Designing a nanobody against dynein light chain

How do you grip a surface where charged and greasy side chains lie side by side? That is the problem at this site on the eukaryotic dynein light chain. Helices present carboxylates and amides among hydrophobic residues, a strand offers backbone hydrogen bonds, and a stretch rich in lysine and arginine lies nearby.

Here is the target: MLLSPNKSRKMSDRKAVIKNADMSEEMQQDAVDCATQALEKYNIEKDIAAYIKKEFDKKYNPTWHCIVGRNFGSYVTHETRHFIYFYLGQVAILLFKSG

And here is our starting nanobody: EVQLVESGGGLVQAGDSLRLSCTASGRTSSTLRFAWFRQAPGKEREFVSVISVLIDRTDYADSVRGRFSISADSAKNTVYLQMNSLKPEDTAVYYCAVQTISFGGSYRDPDNYDHWGQGTQVTVSS

Predicted starting complex, target first:
Amino acid sequence: MLLSPNKSRKMSDRKAVIKNADMSEEMQQDAVDCATQALEKYNIEKDIAAYIKKEFDKKYNPTWHCIVGRNFGSYVTHETRHFIYFYLGQVAILLFKSG
Amino acid sequence: EVQLVESGGGLVQAGDSLRLSCTASGRTSSTLRFAWFRQAPGKEREFVSVISVLIDRTDYADSVRGRFSISADSAKNTVYLQMNSLKPEDTAVYYCAVQTISFGGSYRDPDNYDHWGQGTQVTVSS
């Protein structure tokens, strides 16, 4: 199905898969929403991460940290109930509050 | 721009079922949520159901939970509302809505939806 000069995406083409979460249901949905908007606006992983971090600082208070990439290891300490690690399509997103 | 077309409304008897459809066209960016709202005469528009399409999660107003079911067919860009065990209190105009931008508020709040259909009437007689 074509809806514009750019090919339309099926609703299932970009699915979120939550791999690990210590976070309320509402915050988890906000994280996915925010990441979706970031991917619509930016192509560079650093800019995507900056967008997500800044939005979460605004809504849920500092200090959030965000890492965006395709293949990375991580080891972090986070505040209780303020951690999510998820994929949105092929992109991995780590978002947590610490400090 | 997104265009939403609802269908499937009508006049039914209490206890009957109806299935509403909402087909979206004109989309090239991610859709966060499809929702159904309804408005009865003399009342405010109220939340009925939502599907958060990227995370595949649904929610329902308490008044319809267990009777109504929302689903999506991504191949057809269509969302459905299956309404079972209809009651006269379900009589309303039903609106399909789409959220493409997060405003940081509740998905139950109609102000967070940026595109709306024209509505389809559902009338449930006693």
């Amino acid at each position: 199905m074509l809806l514009s000069p750019n090919k339309s995406r099926k609703m299932s083409d970009r699915k979120a898969v939550i791999k690990n979460a210590d976070m309320s249901e509402e915050m988890q949905q906000d994280a996915v929403d925010c990441a979706t908007q970031a991917l619509e606006k930016y192509n560079i992983e650093k800019d995507i991460a900056a967008y997500i971090k800044k939005e979460f600082d605004k809504k849920y208070n500092p200090t959030w940290h965000c890492i965006v990439g395709r293949n990375f290891g991580s080891y972090v300490t986070h505040e209780t109930r303020h951690f999510i690690y998820f994929y949105l399509g092929q992109v991995a997103i780590l978002l947590f509050k610490s400090g | 721009e997104v265009q939403l077309v609802e269908s499937g409304g009508g006049l039914v008897q209490a206890g009957d079922s109806l299935r509403l459809s909402c087909t979206a066209s004109g989309r090239t960016s991610s859709t966060l949520r499809f929702a159904w709202f309804r408005q009865a005469p003399g009342k405010e528009r109220e939340f009925v159901s939502v599907i958060s399409v990227l995370i595949d999660r649904t929610d329902y107003a308490d008044s319809v939970r267990g009777r109504f079911s929302i689903s999506a067919d991504s191949a057809k860009n269509t969302v459905y509302l299956q309404m079972n065990s209809l009651k006269p209190e379900d009589t309303a105009v039903y609106y399909c809505a789409v959220q493409t931008i997060s405003f940081g508020g509740s998905y139950r709040d109609p102000d967070n939806y940026d595109h709306w259909g024209q509505g389809t009437q559902v009338t449930v007689s006693s």

Every structure and outcome here is a computed prediction, untested by experiment. Residues are numbered sequentially along each chain, not by an antibody scheme.

At the start, the binder's CDR1 loop lies against a target helix around D33, T36 and E40, CDR2 meets the strand at target A16, and CDR3 reaches target D33 and K59. Each mutant is made from, and compared with, the best design so far, which we call the reference.

1. We begin in CDR3 with G to L at position 105, where glycine only grazes target K59. The predicted effect is negative, and the reference stays. The mutant has no reliable placement on the target; perhaps the loop needs glycine's flexibility or small size.

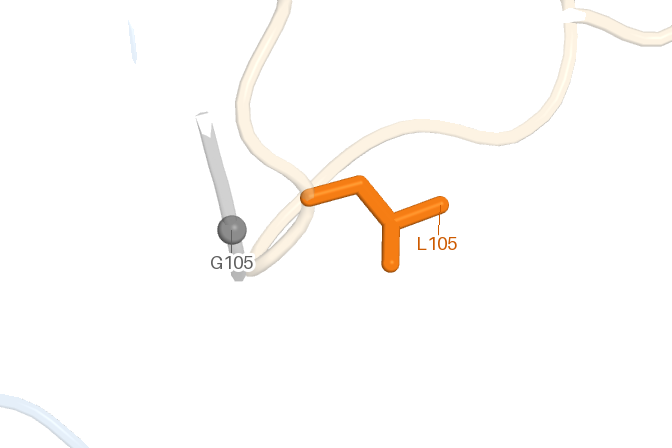
G to L at position 105, with no target residue near enough to draw; close-ups show old side chains in gray, new ones in orange and target residues in blue. Here and below, any dashes link polar atoms that lie close in one sampled model; the description keeps to bonds found in a majority of the models.

2. In CDR1, S to Q at position 29 lengthens a serine that brushes target E40. The predicted effect is neutral, so serine stays. Glutamine only skims target R9 and E40, probably adding too little to matter, although binder S74 now rests against target S12.

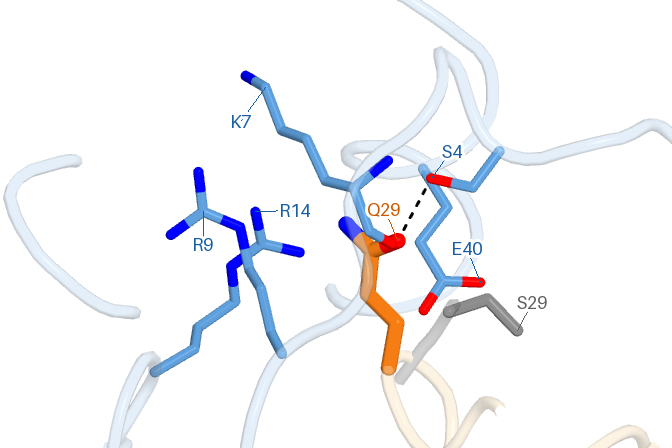
S to Q at position 29, with target residues including R9, R14 and E40.

3. Now take S to R at position 52, a CDR2 serine that hydrogen-bonds to target Q29. This has a negative predicted effect and is dropped. No dependable complex emerges, and arginine may simply be too long for this short polar contact.

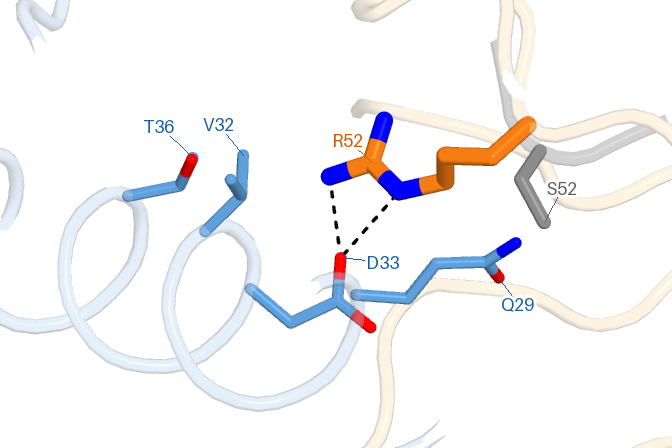
S to R at position 52, with target Q29, V32, D33 and T36.

4. Also in CDR2 comes L to Q at position 54. Leucine lies against target V32 and T36, and its backbone hydrogen-bonds to that of target A16. The predicted effect is positive, and this mutant becomes the reference. Glutamine keeps the backbone bond and reaches target L88. A neutral polar tip plausibly suits this partly polar spot.

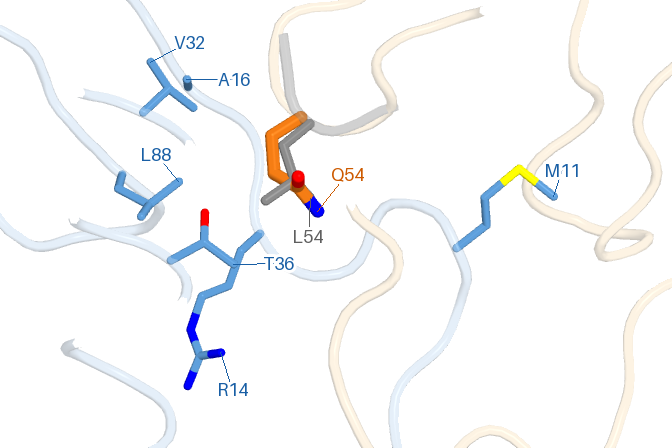
L to Q at position 54, with target residues including A16, V32, T36 and L88.

5. With T to I at position 31, we change a CDR1 residue that has no lasting contact with the target. The predicted effect is positive, so I31 joins Q54 in the reference. Isoleucine makes no lasting contact either, but its neighbors shift: binder S29 takes over hydrogen bonding to target E40 from S30, and binder T28 bonds to the backbone of target R9. Binder D56 also regains its starting salt bridge to target K15. The benefit is probably indirect, through loop shape.

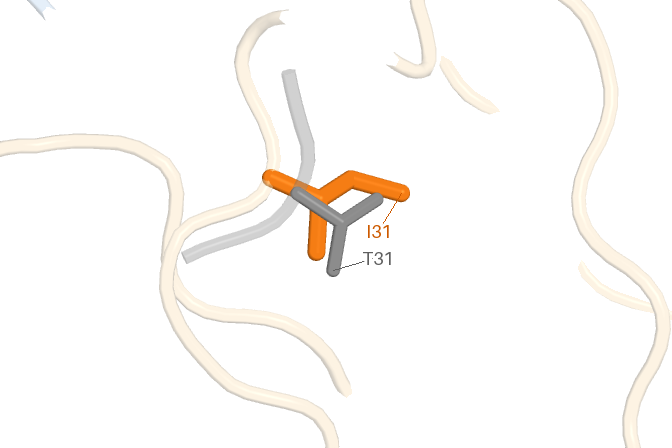
T to I at position 31, with no target residue near enough to draw.

6. Q to L at position 54 restores the original residue, replacing a glutamine that touches target V32 and L88 and pairs with the A16 backbone. Here the predicted effect is strongly negative, and glutamine stays. The binder cannot be placed with confidence. Since leucine did allow a complex at the start, its cost may depend on the I31 background.

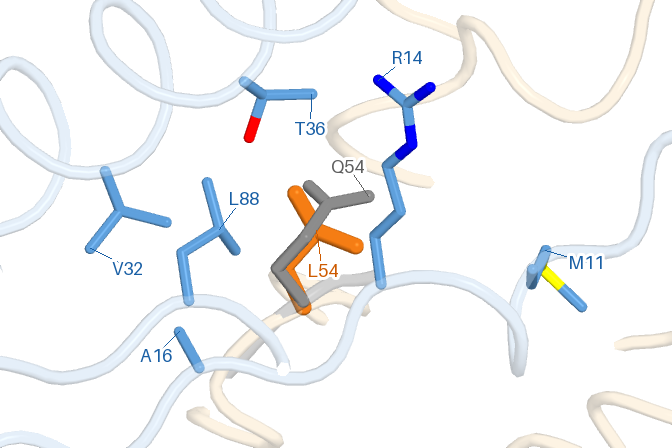
Q to L at position 54, with target residues including A16, V32 and L88.

7. Q to M at position 54 replaces that same glutamine beside target A16, V32 and L88. A large negative effect is predicted, leaving the reference unchanged. Methionine keeps the backbone bond but leans on target R14 and T36 instead, while CDR3 loses contacts with target D30, C34 and Q37. Together with leucine, this suggests that the polar amide matters more than length alone.

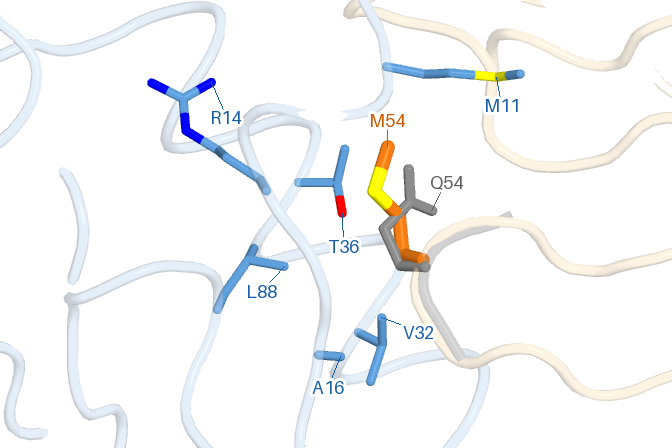
Q to M at position 54, with target residues including R14, A16, T36 and L88.

8. Back in CDR1, L to I at position 32 alters a leucine that rests on target D33 and T36. The predicted effect is sharply negative, so we keep leucine. Isoleucine touches only D33, and target T36 now meets binder Q54. Hydrogen bonds from binder S29 to target E40 and binder T100 to target Q37 disappear. Branching nearer the backbone probably fits this helix less well.

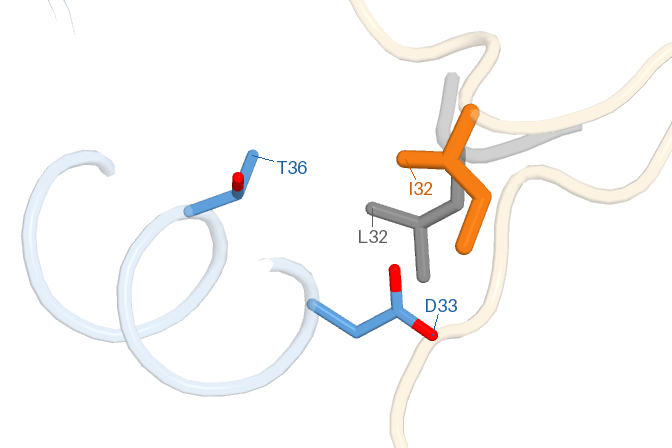
L to I at position 32, with target D33 and T36.

9. In CDR3, F to W at position 103 enlarges a ring nestled among target D30, C34, E55, F56 and K59. The predicted effect is negative, and phenylalanine remains. Tryptophan keeps those neighbors and adds target D33, but binder S102 loses its contact with D33 and a hydrogen bond to target Q37, and binder S52 releases target Q29. The larger ring seems to fit at the expense of nearby contacts.

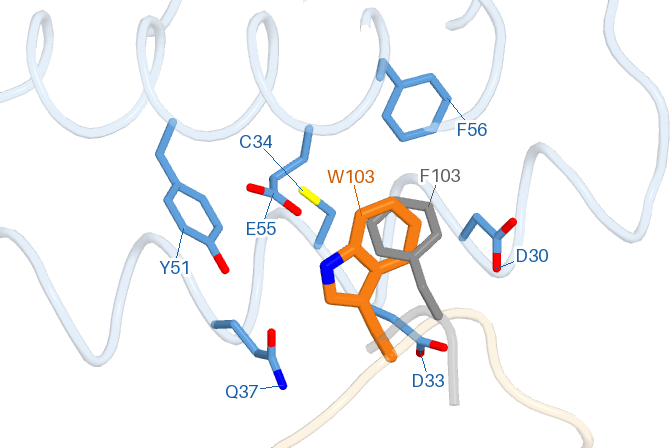
F to W at position 103, with target residues including D30, D33, C34 and F56.

10. Consider Q to E at position 54, which puts a charge where glutamine meets target A16, V32 and L88. The effect is predicted to be strongly negative, and the reference holds. No trustworthy pose results. The two side chains are nearly the same shape, so the likely cost is partly burying a carboxylate beside hydrophobic residues.

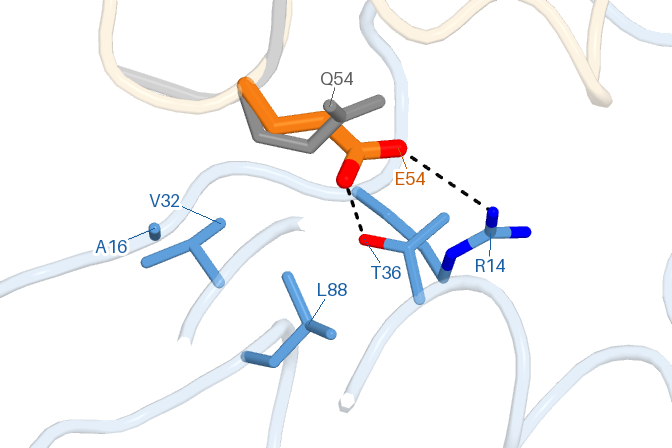
Q to E at position 54, with target R14, A16, V32, T36 and L88.

11. R to F at position 33 replaces the CDR1 arginine that forms a salt bridge with target D33. The predicted effect is large and negative, so arginine stays. The binder's placement becomes uncertain. Presumably an aromatic ring leaves that target carboxylate without a partner.

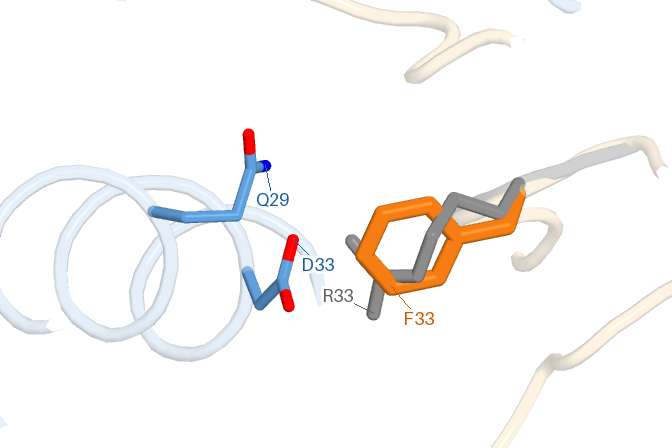
R to F at position 33, laid onto the reference pose, with target Q29 and D33.

12. Next is R to T at position 57, where the CDR2 arginine hydrogen-bonds to target Q28. Essentially no change is predicted, and the reference keeps arginine. Threonine just reaches target Q29. Elsewhere, hydrogen bonds to target M11, Q29 and Q37 give way to contacts with target R14 and E40, and these changes may roughly cancel.

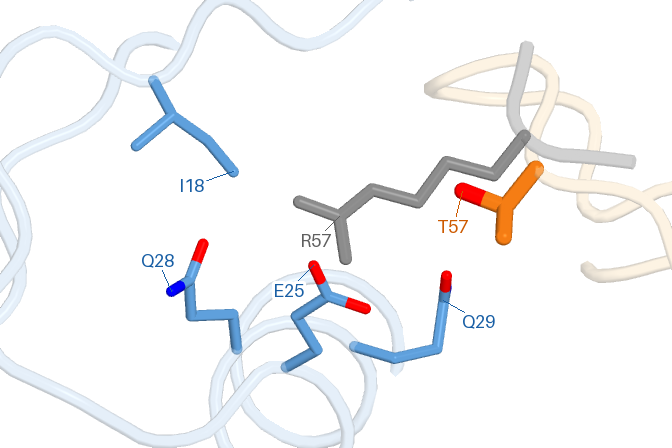
R to T at position 57, with target I18, E25, Q28 and Q29.

13. G to L at position 26 adds a side chain to a CDR1 residue with no stable target contact. The predicted effect comes out negative, and glycine is retained. Leucine only brushes target R9, K10 and M11. Target E40 switches back from binder S29 to S30, while binder T28 and D56 lose their links to target R9 and K15. The mutation appears to undo the arrangement that came with I31.

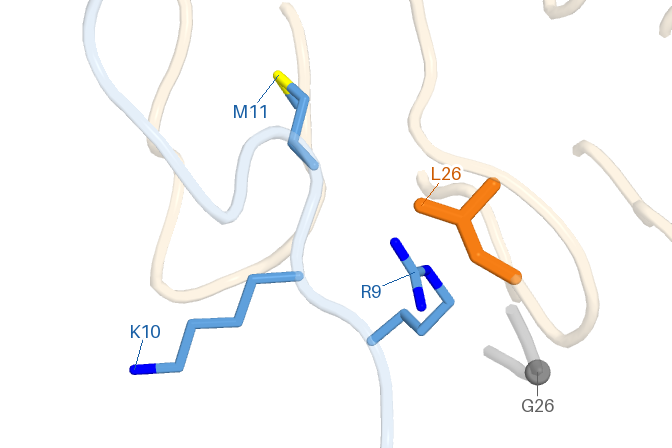
G to L at position 26, with target R9, K10 and M11.

14. In CDR2, I to L at position 55 swaps isomers at a residue that touches target V32. The predicted effect is strongly positive, and L55 enters the reference. Leucine contacts target A16, I18 and Q29 as well as V32. Binder Q54 adds contact with target T36, and binder R57 bonds to the backbone of target E25, though CDR3 gives up some contact with target Q37. Moving the branch outward likely fills the space between strand and helix better.

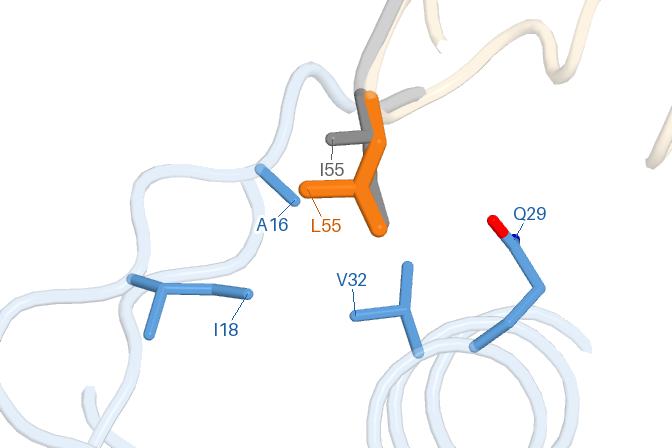
I to L at position 55, with target A16, I18, Q29 and V32.

15. Next door, D to S at position 56 removes an aspartate that forms a salt bridge with target K15. The predicted effect is negligible, and aspartate stays. Serine holds no persistent contact, while binder S102 settles against target Q37. The bridge may be worth little, perhaps because water competes for both charges.

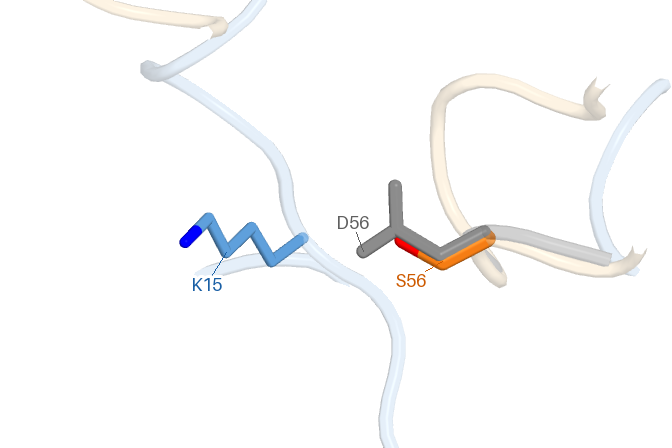
D to S at position 56, with target K15.

16. T to W at position 28 replaces the CDR1 threonine that hydrogen-bonds to the backbone of target R9. We get a negative predicted effect and keep threonine. Tryptophan merely skims target S8 and R9. Binder R27 loses its salt bridge to target E40, and binder S29 lets go of both R9 and E40. Despite new contacts from binder S30 and V79, the bulky ring probably unsettles this polar network.

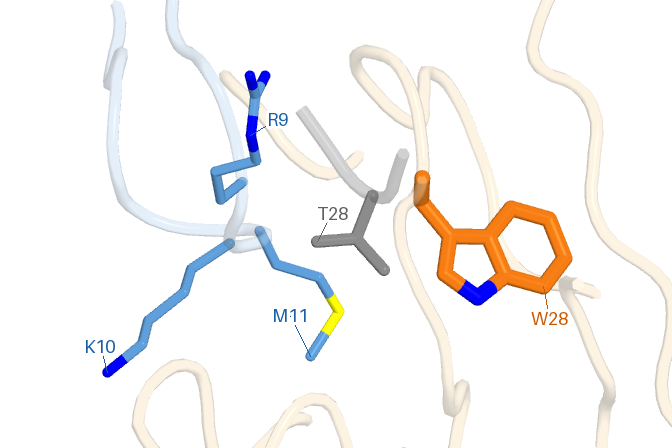
T to W at position 28, with target R9, K10 and M11.

The best design overall is mutant 14, which carries T to I at position 31, L to Q at position 54 and I to L at position 55. Against the start, their combined predicted effect is strongly positive, and the interface is modelled with confidence.

Here is its sequence: EVQLVESGGGLVQAGDSLRLSCTASGRTSSILRFAWFRQAPGKEREFVSVISVQLDRTDYADSVRGRFSISADSAKNTVYLQMNSLKPEDTAVYYCAVQTISFGGSYRDPDNYDHWGQGTQVTVSS

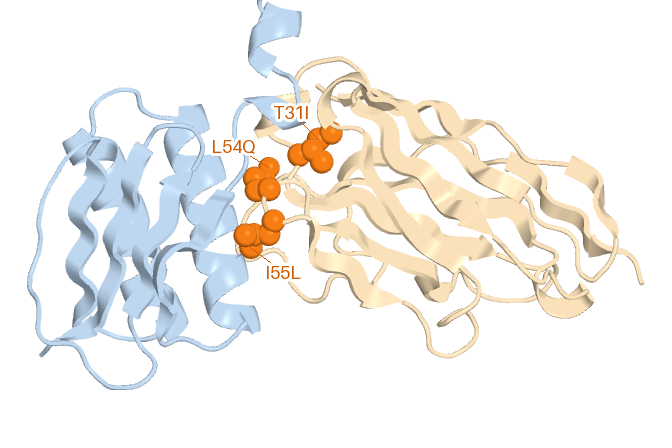
The final complex, with the target pale blue, the binder pale orange and the mutated side chains I31, Q54 and L55 as orange spheres.

So what does this target want? In CDR2, the predictions favor a neutral amide at position 54, its backbone paired with target A16, and leucine at 55, spanning target I18 and V32. Along the helix, they favor leucine at binder position 32 and arginine at 33, facing target D33. Isoleucine at binder position 31 seems to help indirectly, letting the small polar T28 and S29 engage target R9 and E40. In CDR3, phenylalanine at 103 is preferred to tryptophan against target C34 and F56. The charges at binder positions 56 and 57 each look dispensable.

The predictions argue against leucine, methionine or glutamate at binder position 54, phenylalanine at 33, and the bulky replacements tried at 26, 28, 52 and 105. They also warn against treating isomers as interchangeable: at both 32 and 55, they favor leucine over isoleucine by a wide margin.